# Designing a nanobody against a Vibrio KTSC domain-containing protein

The starting design is a nanobody (VHH) that lays its CDR3 and neighbouring framework along a KTSC domain-containing protein from Vibrio. All structures here are computed, and every effect on binding is a prediction drawn from them, not a measurement.

Target sequence: MLHEFVSHGEKLKVTNAGWVNSARAVYVTFTGNDGWGVSITIPESKLSEFLDDPIAQYAFIWKAKRYLGMEEPSCNTQQ

Starting nanobody, numbered sequentially along the chain: QVQLQESGGGLVQAGGSLRLSCAASGTTSSIRGTGWYRQAPGKEREFVAAIRRGGSINYADSVKGRFTISRDNAKNTVYLQMNSLKPEDTAVYYCAVNLRDSDTGDDIEYWGQGTQVTVSS

Predicted starting complex, target first:
């Protein structure tokens, strides 16, 4: 694990993905309550851009929750 | 949505065999490939093997000739047959499925909980 951080109240982990398309890449991973997780693959050269982009982080978290079957409440998301 | 159920881990003596299973359920038609990864204590997660929808297979060099990945499409299950196991193979083994997000085109990996494999000398 390279590191972890909190975005929009959720813990995200950054780990090495190895080489993807001739570039070193990382996984950014959201893990749900029962240990299942969802990763997006980001080229290492773009990781700092992602870490400085709370909108991209929120979009990833929302998508990850959808893949994990977590609830997407229209009212509750505003809290 | 996709759900993964991993099984088949355990304790085995060096030279022995185990078969891991990864059963997928839910919206499995979007799965482009299924793979196995492993993580030993204090190490980074590493690729082990993958099988793509079209049938192409890849292995890490460290497991070639010892591990075999296969798929049962009727059960939506991918297997990892691990033979000639070594203490160095001790790790938590994770099943992961690759999906393409239809809205963004992003590569998504959906990870299982992991199953422990311990190889004693």

Binder L4, E109 and W111 form backbone hydrogen bonds with the target strand running from G35 to T41. On a target helix, Y67 is covered by binder L99, I108 and Y110, while K63 forms salt bridges with binder D101 and D103. Each step mutates the running best, initially this design.

## 1. D101W

Binder D101, in CDR3, packs and forms a salt bridge with target K63, and hydrogen-bonds to Y67. D101W is a predicted loss for binding. No reliable pose emerges, plausibly because the bulky, neutral indole cannot reproduce those polar contacts.

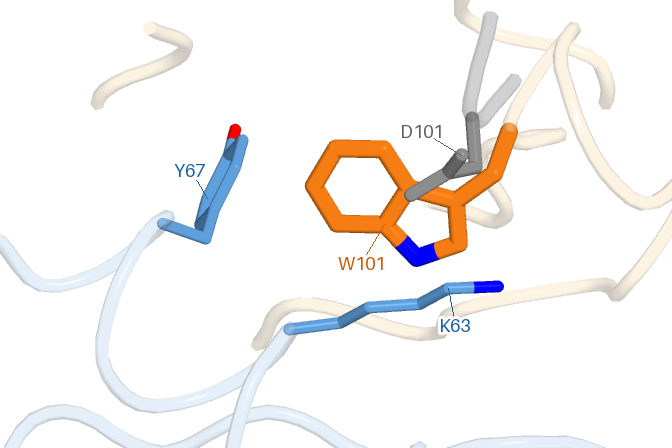
D101W beside target K63 and Y67, with the old side chain gray, the new one orange and target residues blue. These views use one predicted model apiece and draw its polar contacts as dashes; the text follows the consensus of the predictions, so the two can differ.

## 2. I108V

Binder I108, also in CDR3, rests against target Y67. Computationally, the binder carrying I108V binds unfavorably compared with the running best. Its placement is uncertain. With these particular neighbours, trimming a methyl group may loosen the packing.

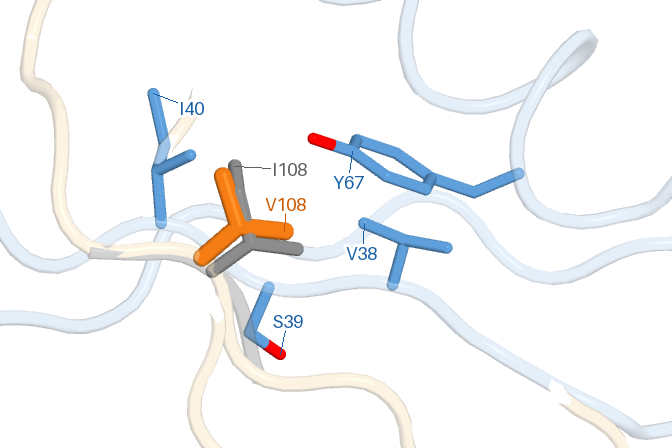
I108V with target V38, S39, I40 and Y67.

## 3. D103L

CDR3 residue D103 makes a salt bridge to target K63. D103L is predicted to weaken binding to the target. The variant has no dependable pose, but leucine cannot pair with lysine's charge, which may explain the drop.

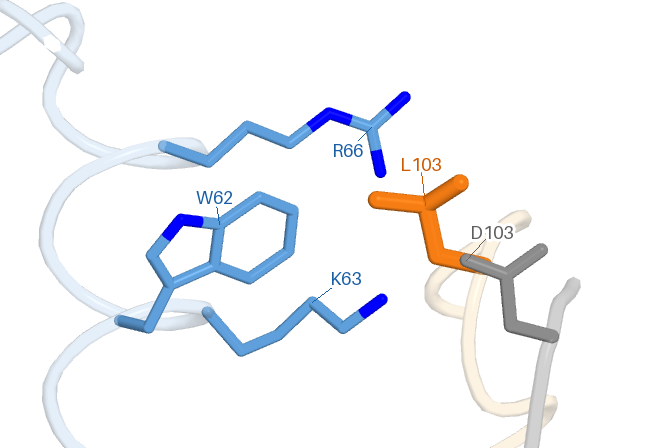
D103L, laid onto the earlier design's pose, with target W62, K63 and R66.

## 4. D101E

This mutation lengthens the binder aspartate that contacts target K63 and Y67. Versus the running best, D101E is expected to bind worse. The model cannot place it with confidence. Since the charge is kept, aspartate's shorter reach seems to matter.

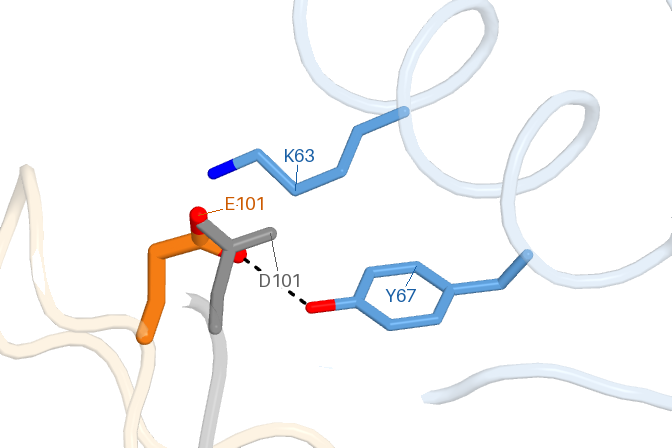
D101E near target K63 and Y67.

## 5. D101Q

Here a neutral amide replaces the same binder carboxylate facing target K63 and Y67. In the prediction, D101Q makes the nanobody bind worse, again without a settled pose. All the replacements tried here are larger than aspartate, suggesting that the site suits a short side chain.

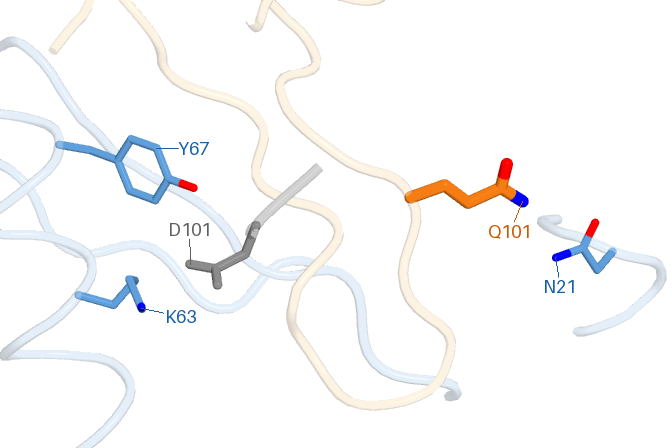
D101Q, superposed on the earlier pose, with target N21, K63 and Y67.

## 6. I108Q and E109H

Binder I108 touches target Y67, while its CDR3 neighbour E109 leans on Y27 and pairs backbone to backbone with S39. I108Q with E109H is a computed loss for binding, and the pose is unresolved. Polar glutamine may cover Y67 poorly, but the mutations' effects cannot be separated.

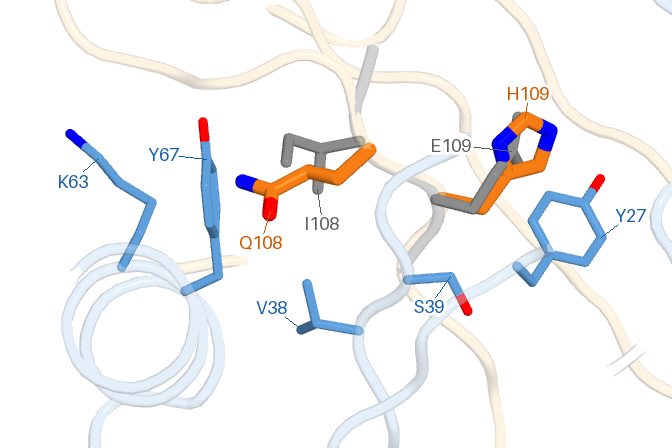
I108Q and E109H, overlaid on the earlier pose, with target Y27, V38, S39, K63 and Y67.

## 7. E109S

Binder E109 meets target Y27 and hydrogen-bonds through its backbone to S39. Computationally, the binder carrying E109S compares favorably with the running best, and takes its place.

Serine keeps the backbone bond and gives up Y27. Binder L4 now packs on target W36 and binder D107 on target T41, while binder Q113 loses its hydrogen bond to the target's D34 backbone. A small side chain may let the strands settle together more easily.

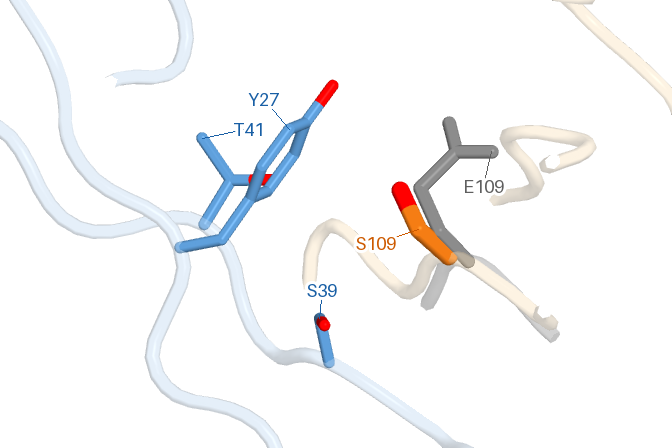
E109S with target Y27, S39 and T41.

## 8. D106F

Binder D106, in CDR3, lies against target I40. D106F is predicted to weaken binding, and yields no trustworthy pose. Although I40 is hydrophobic, a phenyl ring may be too large here, and it removes a negative charge near target K63.

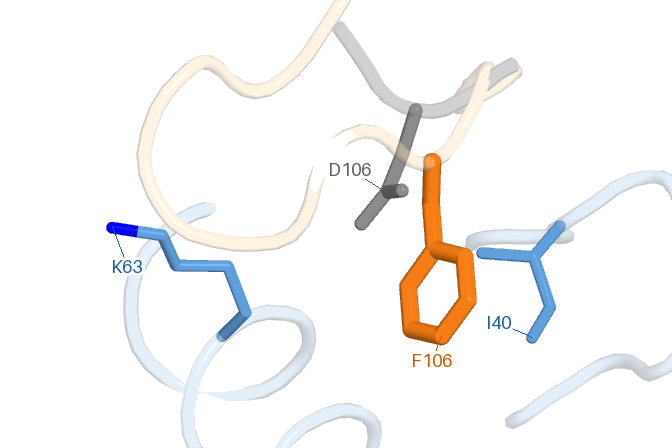
D106F beside target I40 and K63.

## 9. Y110D

In the running best, CDR3 residue Y110 packs against target W36, V38 and L68. Versus that design, Y110D is expected to bind far worse. No clear pose is found. A carboxylate would probably be costly to bury in this hydrophobic patch.

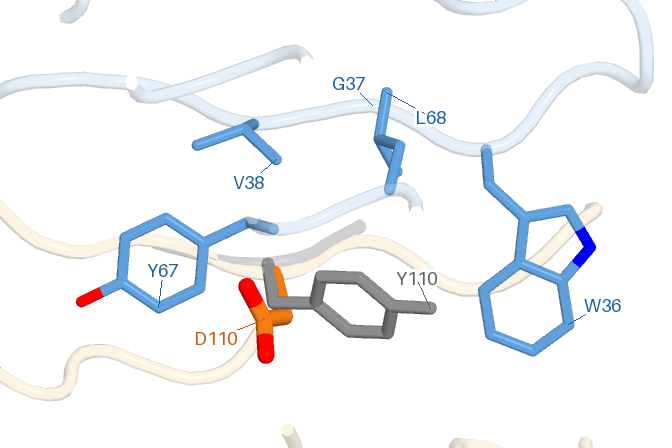
Y110D, laid onto the earlier pose, with target W36, G37, V38, Y67 and L68.

## 10. T104D

Binder T104, in CDR3, only grazes target K63. In the model, T104D makes the nanobody bind far better, and it is carried forward with E109S.

D104 forms a salt bridge with K63, likely the main benefit, as it adds to the acidic cluster around that lysine. Binder Q113 regains its bond to the target's D34 backbone, and binder L4 stops packing on W36.

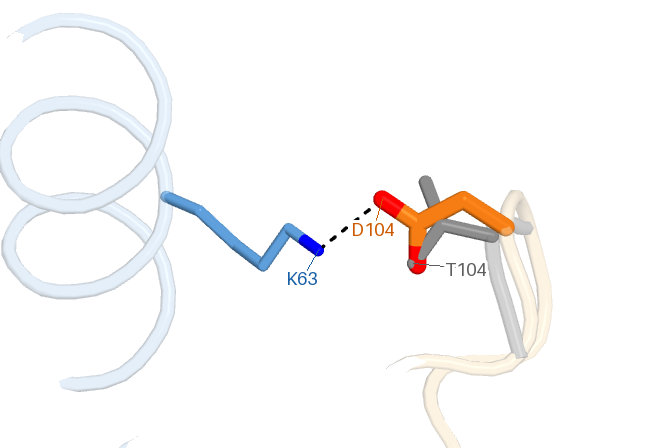
T104D next to target K63.

## 11. I108L

Binder I108 now sits against both target I40 and Y67. I108L is a large predicted loss for binding. Leucine touches the same residues, and binder W111 gains packing on target S39, so the contacts do not explain the result. Branching at the beta carbon, which leucine lacks, may help hold this stretch extended.

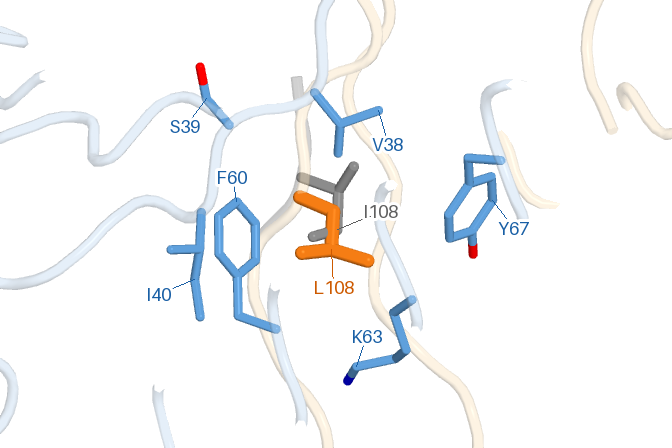
I108L among target V38, S39, I40, F60, K63 and Y67.

## 12. D106N

At this stage binder D106 both packs on target I40 and forms a salt bridge with K63. Computationally, the binder carrying D106N compares very unfavorably with the running best. Asparagine retains the I40 contact but loses the salt bridge. Because the side chains are so similar in shape, charge is the likely cause.

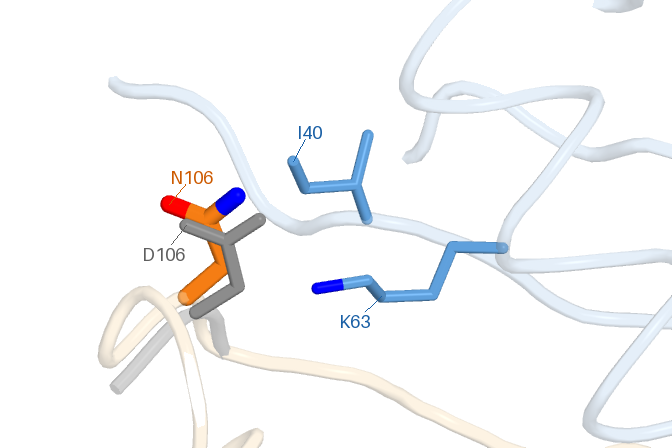
D106N with target I40 and K63.

## 13. D106F and D107E

Binder D106 contacts target I40 and K63. Next to it in CDR3, D107 packs on target T41 and pairs with its backbone. Together, D106F and D107E greatly weaken predicted binding, leaving the pose in doubt. Losing the charge at 106 could be enough, so little can be said about D107E itself.

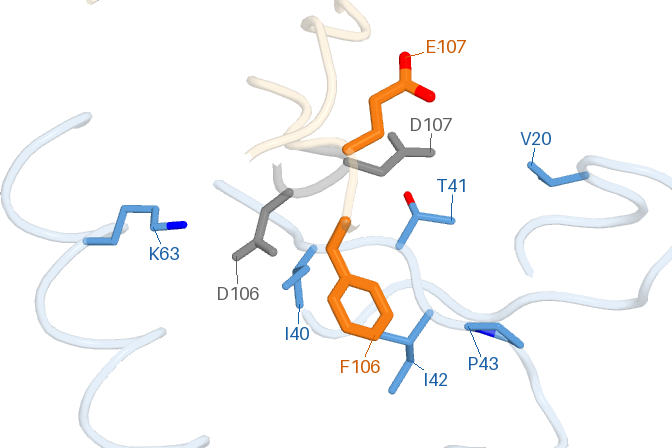
D106F and D107E, superposed on the earlier pose, with target V20, I40, T41, I42, P43 and K63.

## 14. D106Y and S109L

Binder D106 engages target I40 and K63, and binder S109 shares backbone hydrogen bonding with S39. Versus the running best, D106Y with S109L is expected to bind far worse. The complex is not confidently modelled. Tyrosine removes the carboxylate and leucine restores bulk beside the strand, and either could be responsible.

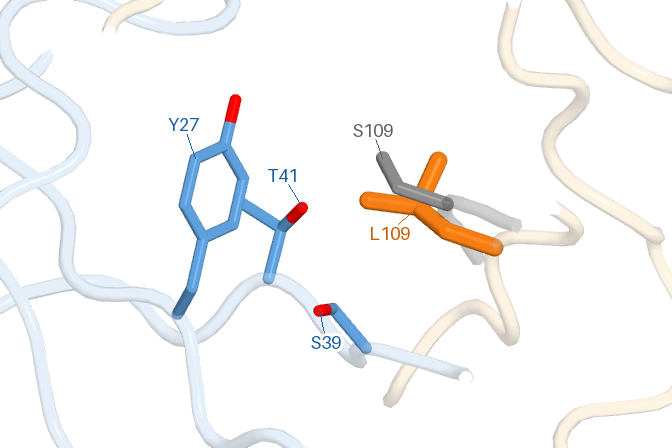
S109L near target Y27, S39 and T41.

## 15. N58E and D107G

Binder N58, in CDR2, has no consistent target contact, whereas binder D107 packs and pairs with target T41. By the calculation, N58E and D107G make the nanobody bind far worse, with no credible pose. Glycine may leave the paired backbone too flexible, though a contribution from N58E cannot be excluded.

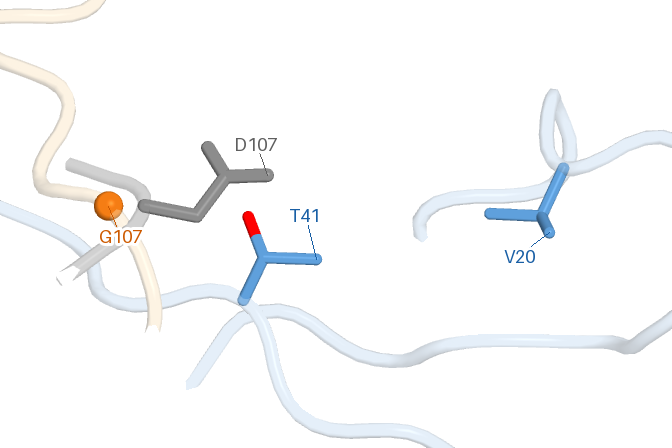
D107G with target V20 and T41.

## 16. I108V and Y110V

Binder I108 packs on target I40 and Y67, and binder Y110 on W36, V38, Y67 and L68. I108V with Y110V is a predicted gain for binding, and both mutations are kept.

V108 holds on to Y67 but not I40, and V110 just brushes G37, V38 and Y67. Binder D101 also loses its salt bridge to K63. These reduced contacts do not account for the gain, though valines may favor the extended backbone needed for strand pairing. I108V alone was unfavorable in step 2, so its effect may depend on Y110V or on the mutations kept since.

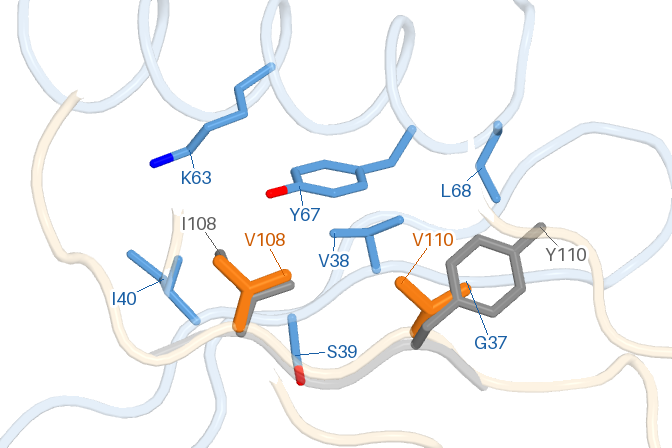
I108V and Y110V with target G37, V38, S39, I40, K63, Y67 and L68.

## The overall best design

The best design carries T104D, I108V, E109S and Y110V. It is predicted to bind far better than the start, with a confidently modelled interface.

Final sequence: QVQLQESGGGLVQAGGSLRLSCAASGTTSSIRGTGWYRQAPGKEREFVAAIRRGGSINYADSVKGRFTISRDNAKNTVYLQMNSLKPEDTAVYYCAVNLRDSDDGDDVSVWGQGTQVTVSS

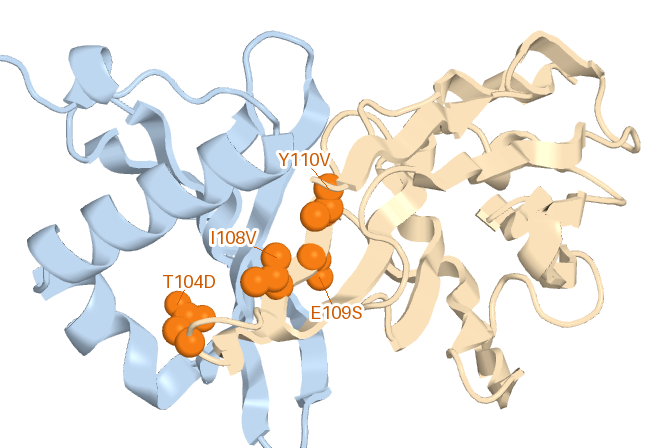
The final complex, with the target pale blue, the binder pale orange and side chains that differ from the start as orange spheres.

## What this target wants from a binder

The predictions favor backbone pairing along the target strand, with binder L4, W111, S109 and D107 meeting W36, G37, S39 and T41 respectively. Framework W111 also packs on target Y27 and V38, and Q113 on G35 and W36, although neither binder residue was varied.

Around target K63, they favor short acidic side chains. Binder D104 and D106 supply the final salt bridges, while D101 packs on K63 and hydrogen-bonds to Y67. Binder D103 ends without a steady contact, but was preferred to leucine in the starting design.

Target Y67 takes hydrophobic cover from binder L99 and a beta-branched residue at 108. Serine suits binder position 109, and 110 need not be aromatic, since valines at 108 and 110 do well together.

The predictions argue against enlarging D101, removing the charge at 106, and placing leucine at 108 or aspartate at 110. Changes to D107 also fared poorly, but were only tried alongside other mutations.